User: The target is a homeodomain-like domain, and the binder is a nanobody, numbered sequentially along its chain.

Target: MSNPKHDWYGHAVKQVKKYPDKLIAENTAQSALWMYAINKAIKQTEGMDNGEDRMKAVQLVYFEDRYTIAGAADKLGYAEMTIRRWLSAFANLAGEYAGY

Starting nanobody: QVQLQESGGGLVQPGGSLRLSCAASGFFSNMKSVGWFRQAPGKEREFVAASTLSDGSTNYADSVKGRFTISTDNAKNTVYLQMNSLNSGDTAVYYCAASYVKVLKYPPPLAFTYWGQGTQVTVSS

Predicted starting complex, target first:
């Protein structure tokens, strides 16, 4: 059972799924902040245990938006809960770097 | 982490050619796109060329189209920029860049997560 999510978590996931093309196209101060925040979250995530596979999960589910969590788990050889935790951690990092 | 290192810059006469190389290491296999940017003194960093690694599609700045060619050797984790018919307007520091996602036709620097330190190209007679 995961910890309760922040009120802004859903907003952060929405922004991460826009990375980078939709955020660039919005061309606002807020979308530029999210671009910065997501790039920071990427660099931090790569430094974590399993950083390479964490970023593969983020790429498949958030950036490419081609896989469900179950599909990414099957493709990468991890439990679904592991993939879900990695994705949640990434969205939380992005939101924190964006100032939440 | 992804690390990028450019090489192949130098001094060349107008009309000449150079080939730049960008050696990549780390998690480069996760990258979806690569690109080249350049920056002349006192100017903003400008887009030169980009390629989407999965399908080999390419985009070029209008100022270099037909003269420059971006290519990759995925077995060597190396990105190339072949520069032909060089002129003084091509003088700049050239930077290699990489991203986890496909890029727009004319991507801004913010679209790229990783950057090399640059290699100087000088075109003078």
């Amino acid at each position: 059972m995961s910890n309760p999510k922040h009120d802004w978590y859903g907003h952060a996931v929405k922004q991460v799924k826009k990375y980078p093309d939709k955020l660039i196209a919005e061309n606002t101060a807020q979308s530029a902040l999210w671009m910065y925040a997501i790039n920071k979250a990427i660099k931090q995530t790569e430094g974590m245990d399993n950083g390479e596979d964490r970023m593969k999960a983020v790429q498949l589910v958030y950036f490419e938006d081609r896989y469900t969590i179950a599909g990414a788990a099957d493709k990468l050889g991890y439990a679904e809960m592991t993939i879900r935790r990695w994705l949640s951690a990434f969205a939380n990092l992005a939101g924190e770097y964006a100032g939440y | 982490q992804v690390q990028l290192q450019e090489s192949g810059g130098g001094l060349v006469q107008p009309g000449g050619s150079l080939r730049l190389s960008c050696a990549a290491s780390g998690f480069f296999s996760n990258m979806k796109s690569v690109g080249w940017f350049r920056q002349a003194p006192g100017k903003e960093r400008e887009f030169v060329a980009a390629s989407t690694l999965s399908d080999g599609s390419t985009n070029y700045a209008d100022s270099v189209k037909g003269r420059f060619t971006i290519s990759t050797d995925n077995a060597k984790n190396t990105v190339y920029l072949q520069m032909n018919s060089l002129n003084s307007g091509d003088t700049a520091v050239y930077y290699c860049a990489a991203s986890y996602v496909k890029v727009l036709k004319y991507p801004p620097p913010l679209a790229f997560t990783y950057w090399g330190q640059g290699t100087q190209v000088t075109v003078s007679s």

Expert: All structures and binding effects described here are computed predictions rather than measurements.

User: What does N30H + Y100H do to the nanobody?

Expert: It is predicted to weaken binding. In the starting design, N30 in CDR1 hydrogen-bonds to the target's E52 backbone and Q59. Y100 in CDR3 lies against target residues I42, M55 and F63 and hydrogen-bonds to E46. The mutant cannot be placed reliably, so neither histidine can be singled out. The starting design remains the current lead.

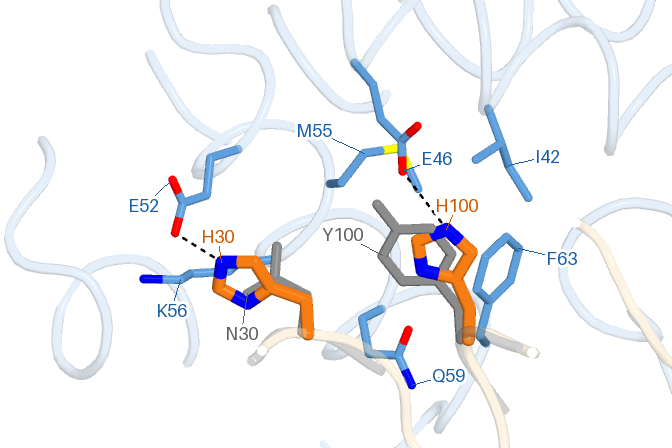
Y100H and N30H near the target's I42, E46, E52, M55, K56, Q59 and F63, with old side chains gray, new ones orange and target residues blue. Each close-up shows one of several predicted models, with close polar atoms joined by dashes; some don't hold up in repeat predictions, and the text doesn't count them.

User: How about Y100K + Y114F, both in CDR3?

Expert: Computed binding goes down. Both tyrosines hydrogen-bond to the target's E46. Lysine offers that acid a positive charge but has no ring, while phenylalanine keeps a ring without the hydroxyl. Either loss could matter, though the mutant's position is too uncertain to tell.

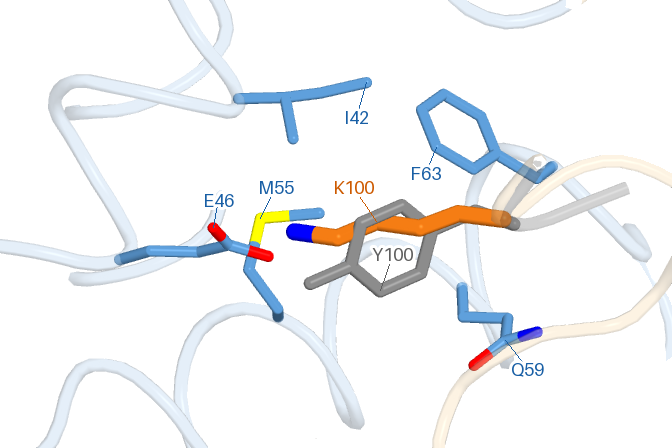
Y100K, laid onto the earlier design's pose, with the target's I42, E46, M55, Q59 and F63.

User: And F27Y alone?

Expert: This swap is predicted to be deleterious. F27, in CDR1, rests against the target's E46 and E52. Tyrosine adds only a hydroxyl, which may be awkward to accommodate there, but no dependable model of the complex emerges to show why.

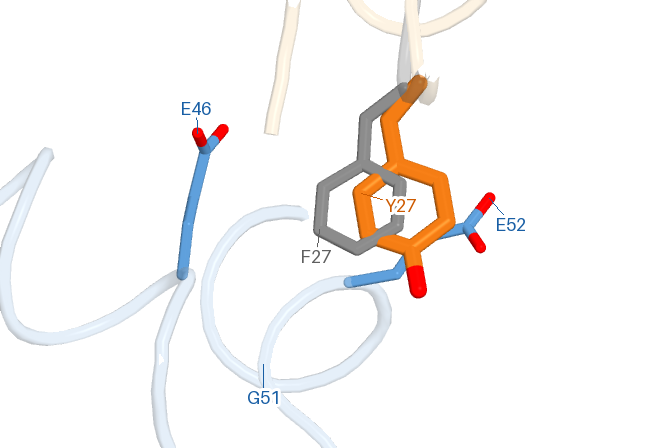
F27Y beside the target's E46, G51 and E52.

User: What happens with V101E?

Expert: Predicted binding weakens, so the current lead is still the starting design. V101, in CDR3, touches the target's Y19, P20 and F63. Glutamate has no trustworthy placement, but a negative charge plausibly suits neither this largely nonpolar patch nor the target's acidic D21 and E64.

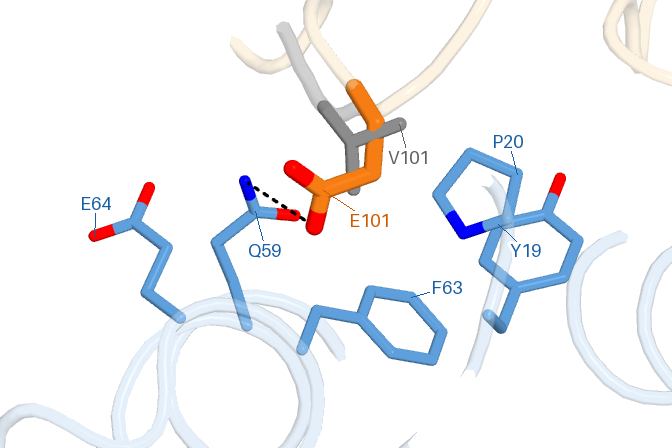
V101E with the target's Y19, P20, Q59, F63 and E64.

User: What about V101Y + T113I?

Expert: The pair is predicted to strengthen binding greatly and becomes the current lead. Y101 gives up valine's contacts with the target's Y19 and F63, keeps P20, and reaches D21 with a hydrogen bond. Farther along CDR3, T113 hydrogen-bonded to the target's Y19 and N39; isoleucine drops those bonds and nestles against N39, I42 and K43. A new polar anchor and better nonpolar cover may both help, but their shares cannot be separated.

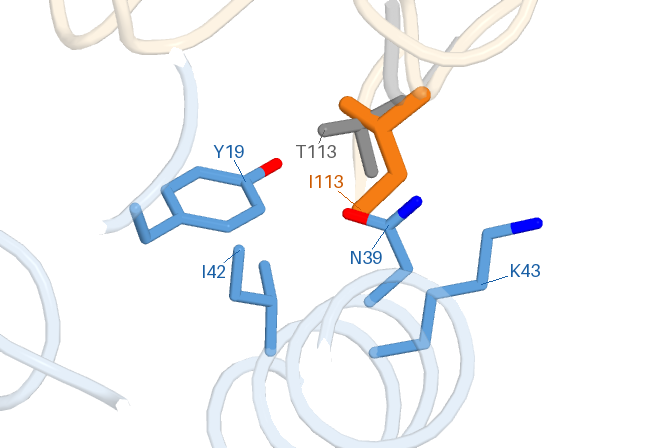
T113I among the target's Y19, N39, I42 and K43.

User: From there, what does Y101R + I113F do?

Expert: Computed binding falls sharply, and the mutant is set aside. Arginine could in principle pair with the target's D21, but it lacks the tyrosine ring that meets P20. Phenylalanine may be too bulky for isoleucine's place by the target's I42. Both ideas are inferences, since the complex is not reliably modelled.

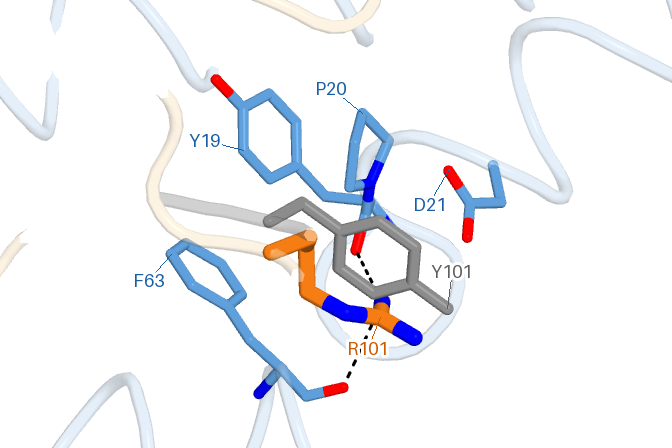
Y101R near the target's Y19, P20, D21 and F63.

User: How does N30L + S54R fare?

Expert: It is predicted to be beneficial, and both swaps enter the current lead. L30 loses asparagine's hydrogen bond to the target's E52 backbone but lies against E52 and K56, probably suiting the nonpolar stems of those charged side chains. Its own backbone still bonds to the target's Q59. Position 54, in CDR2, makes no lasting contact as serine or arginine, although an indirect contribution remains possible.

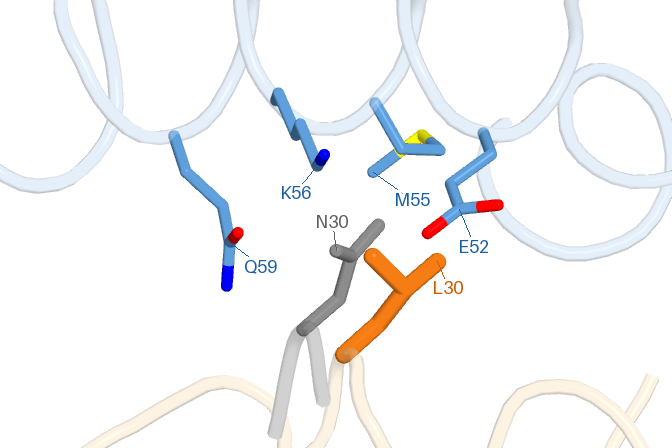
N30L with the target's E52, M55, K56 and Q59.

User: What is the effect of K32S + P108F?

Expert: Binding is predicted to weaken greatly. K32, in CDR1, forms a salt bridge with the target's E64, which serine exchanges for a hydrogen bond to Q59. In CDR3, F108 touches the target's I24 just as proline did. Elsewhere, the binder's Y101 gains contact with the target's F63 but loses its bond to D21. The missing salt bridge is a likely cost, though removing proline could also reshape the loop.

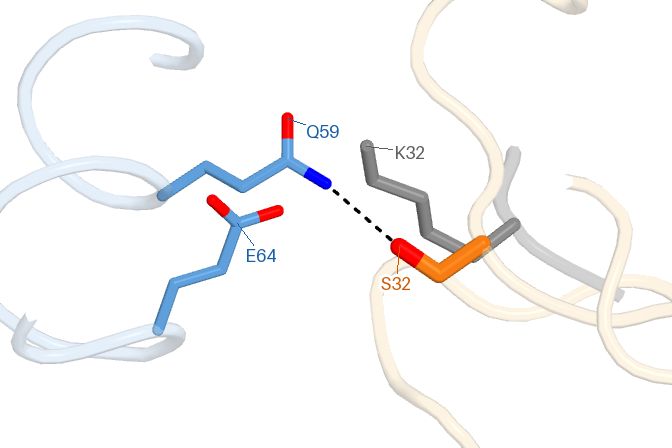
K32S beside the target's Q59 and E64.

User: And Y101F + I113T?

Expert: Computed binding drops steeply. Without the hydroxyl, F101 cannot hydrogen-bond to the target's D21 and sits against Y19, P20 and F63, as valine did. T113 regains a hydrogen bond to the target's N39 but offers less nonpolar surface than isoleucine. With both changed, the result suggests that the hydroxyl at 101, the isoleucine at 113, or both are important.

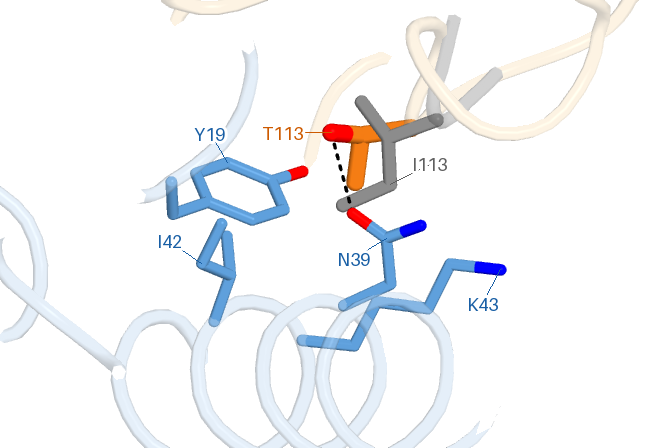
I113T with the target's Y19, N39, I42 and K43.

User: What about L30F + Y114G?

Expert: This mutant is predicted to be deleterious. F30 retains contact with the target's E52 but loses K56 and the backbone bond to Q59, suggesting that a ring fits less well than leucine. Glycine removes Y114's contact with the target's K43 and its hydrogen bond to E46. New contacts elsewhere, including the binder's F27 with the target's G51, apparently do not compensate.

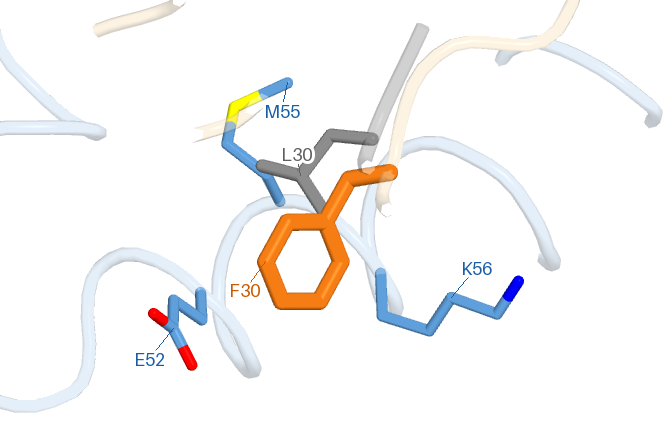
L30F near the target's E52, M55 and K56.

User: How does Y100N + Y114M compare with the current lead?

Expert: A large loss of binding is predicted. Both tyrosines that bond to the target's E46 are gone. Asparagine is probably too short to span the target surface from I42 to F63, and methionine cannot donate Y114's hydrogen bond. The mutant's actual contacts remain uncertain.

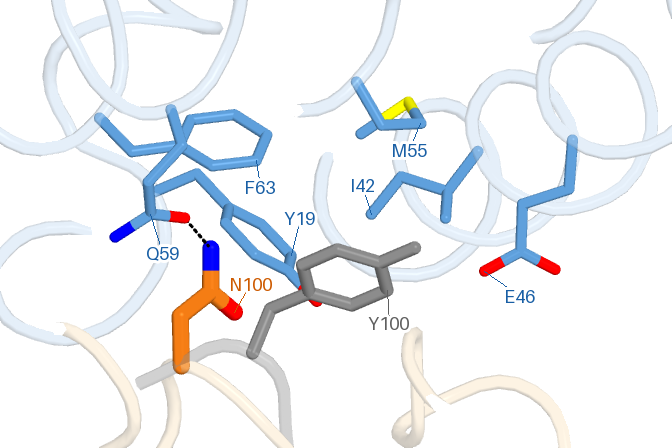
Y100N among the target's Y19, I42, E46, M55, Q59 and F63.

User: What does F27K + I113Q do?

Expert: It is predicted to be strongly deleterious. F27 leans on the target's E46, and I113 covers N39, I42 and K43. Both swaps put flexible polar side chains in place of hydrophobic ones, which may cost close packing, but there is no credible bound structure to check.

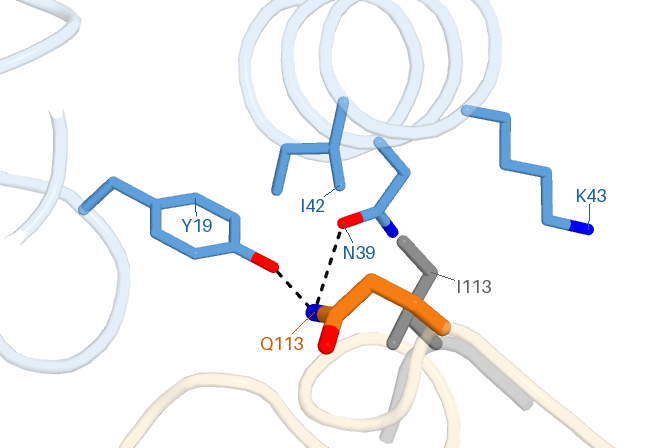
I113Q beside the target's Y19, N39, I42 and K43.

User: And Y100F + L104A?

Expert: Computed binding goes far down. F100 keeps the ring but lacks the hydroxyl that bonds to the target's E46. L104, in CDR3, only grazes the target's D21 and I24, so the hydroxyl is the more obvious suspect. Still, leucine might support the loop, and the mutant's placement is unresolved.

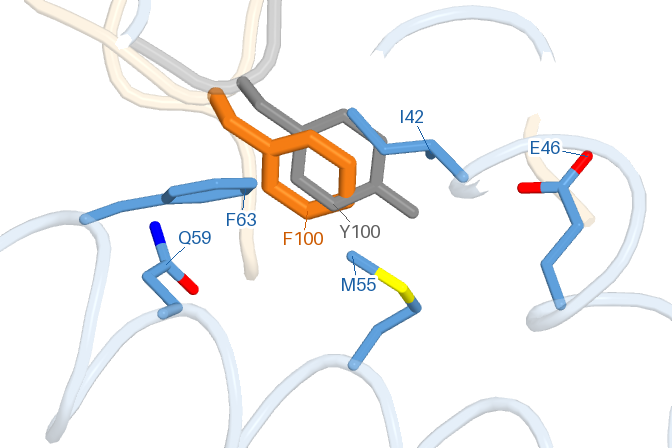
Y100F with the target's I42, E46, M55, Q59 and F63.

User: What happens with Y100R + Y101M?

Expert: The pair is predicted to weaken binding. R100 forms salt bridges with the target's E46 and E52 and keeps M55 and Q59, but leaves I42 and F63. M101 touches the target's Y19, P20, Q59 and F63 without bonding to D21. In CDR1, F27 loses the target's E46 and L30 loses K56. The new charge pairs seem insufficient to replace what the tyrosines provide.

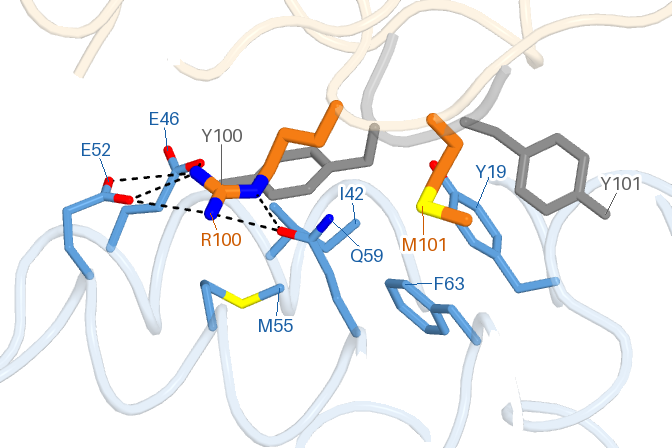
Y100R and Y101M near the target's Y19, I42, E46, E52, M55, Q59 and F63.

User: What about Y100N by itself?

Expert: Predicted binding declines sharply, so this swap is costly even with Y114 intact. No reliable complex is obtained. The result fits a site that favors a large ring over the target's I42, M55 and F63, together with a hydroxyl reaching E46.

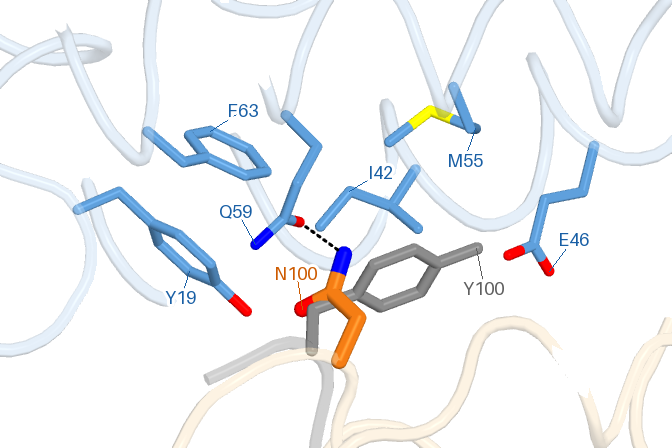
Y100N with the target's Y19, I42, E46, M55, Q59 and F63.

User: How does F27K + L104R turn out?

Expert: It is predicted to weaken binding severely, leaving the current lead unchanged. K27 only brushes the target's E46 and E52, despite their opposite charge. R104 does form a salt bridge with the target's D21, but the binder's Y101 loses its hydrogen bond to that residue. Arginine may be displacing a useful partner, though losing the ring at 27 could matter as much.

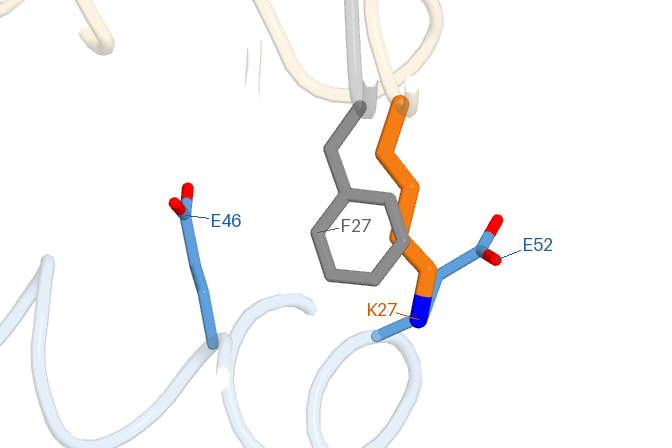
F27K beside the target's E46 and E52.

User: And V103A?

Expert: Computed binding goes up, and this mutant becomes the current lead. Neither valine nor alanine at this CDR3 position stays in touch with the target, so contacts do not explain the gain. The smaller side chain might help the loop settle.

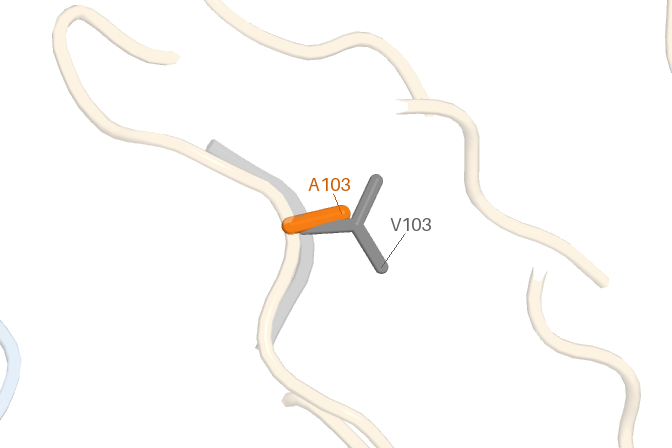
V103A, with no target residue close enough to be drawn.

User: Which design is best overall?

Expert: The one carrying N30L + S54R + V101Y + V103A + T113I. It is predicted to bind far more strongly than the starting nanobody, and its interface is modelled with confidence.

Final nanobody: QVQLQESGGGLVQPGGSLRLSCAASGFFSLMKSVGWFRQAPGKEREFVAASTLRDGSTNYADSVKGRFTISTDNAKNTVYLQMNSLNSGDTAVYYCAASYYKALKYPPPLAFIYWGQGTQVTVSS

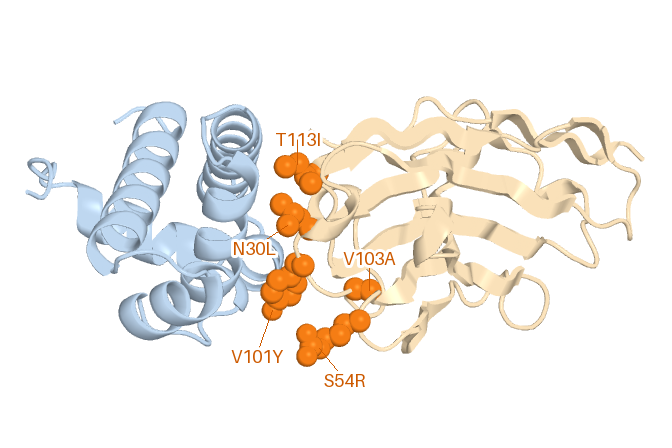
The whole final complex, with the target pale blue, the binder pale orange and side chains that differ from the start as orange spheres.

User: What does this target want from a binder?

Expert: The predictions favor an interface built around CDR3 tyrosines that combine packing with hydrogen bonds to acids. Y100 covers the target's I42, M55, Q59 and F63 and bonds to E46. Y114 also bonds to the target's E46, while Y101 meets P20 and bonds to D21. At binder position 113, they favor a branched hydrophobic side chain against the target's N39, I42 and K43.

In CDR1, the preferred residues are phenylalanine at 27, leucine at 30 against the target's E52 and K56, and lysine at 32 for the salt bridge with E64. Away from the target, alanine is favored over valine at 103. Many of these preferences rest on paired swaps, so individual contributions are uncertain.

The predictions argue against shrinking Y100, removing the tyrosine hydroxyls, adding a hydroxyl at 27, or putting an acid at 101. They also discourage trading these rings for positive charges simply because the target has acids nearby: even where new salt bridges form, the mutants' computed binding goes down.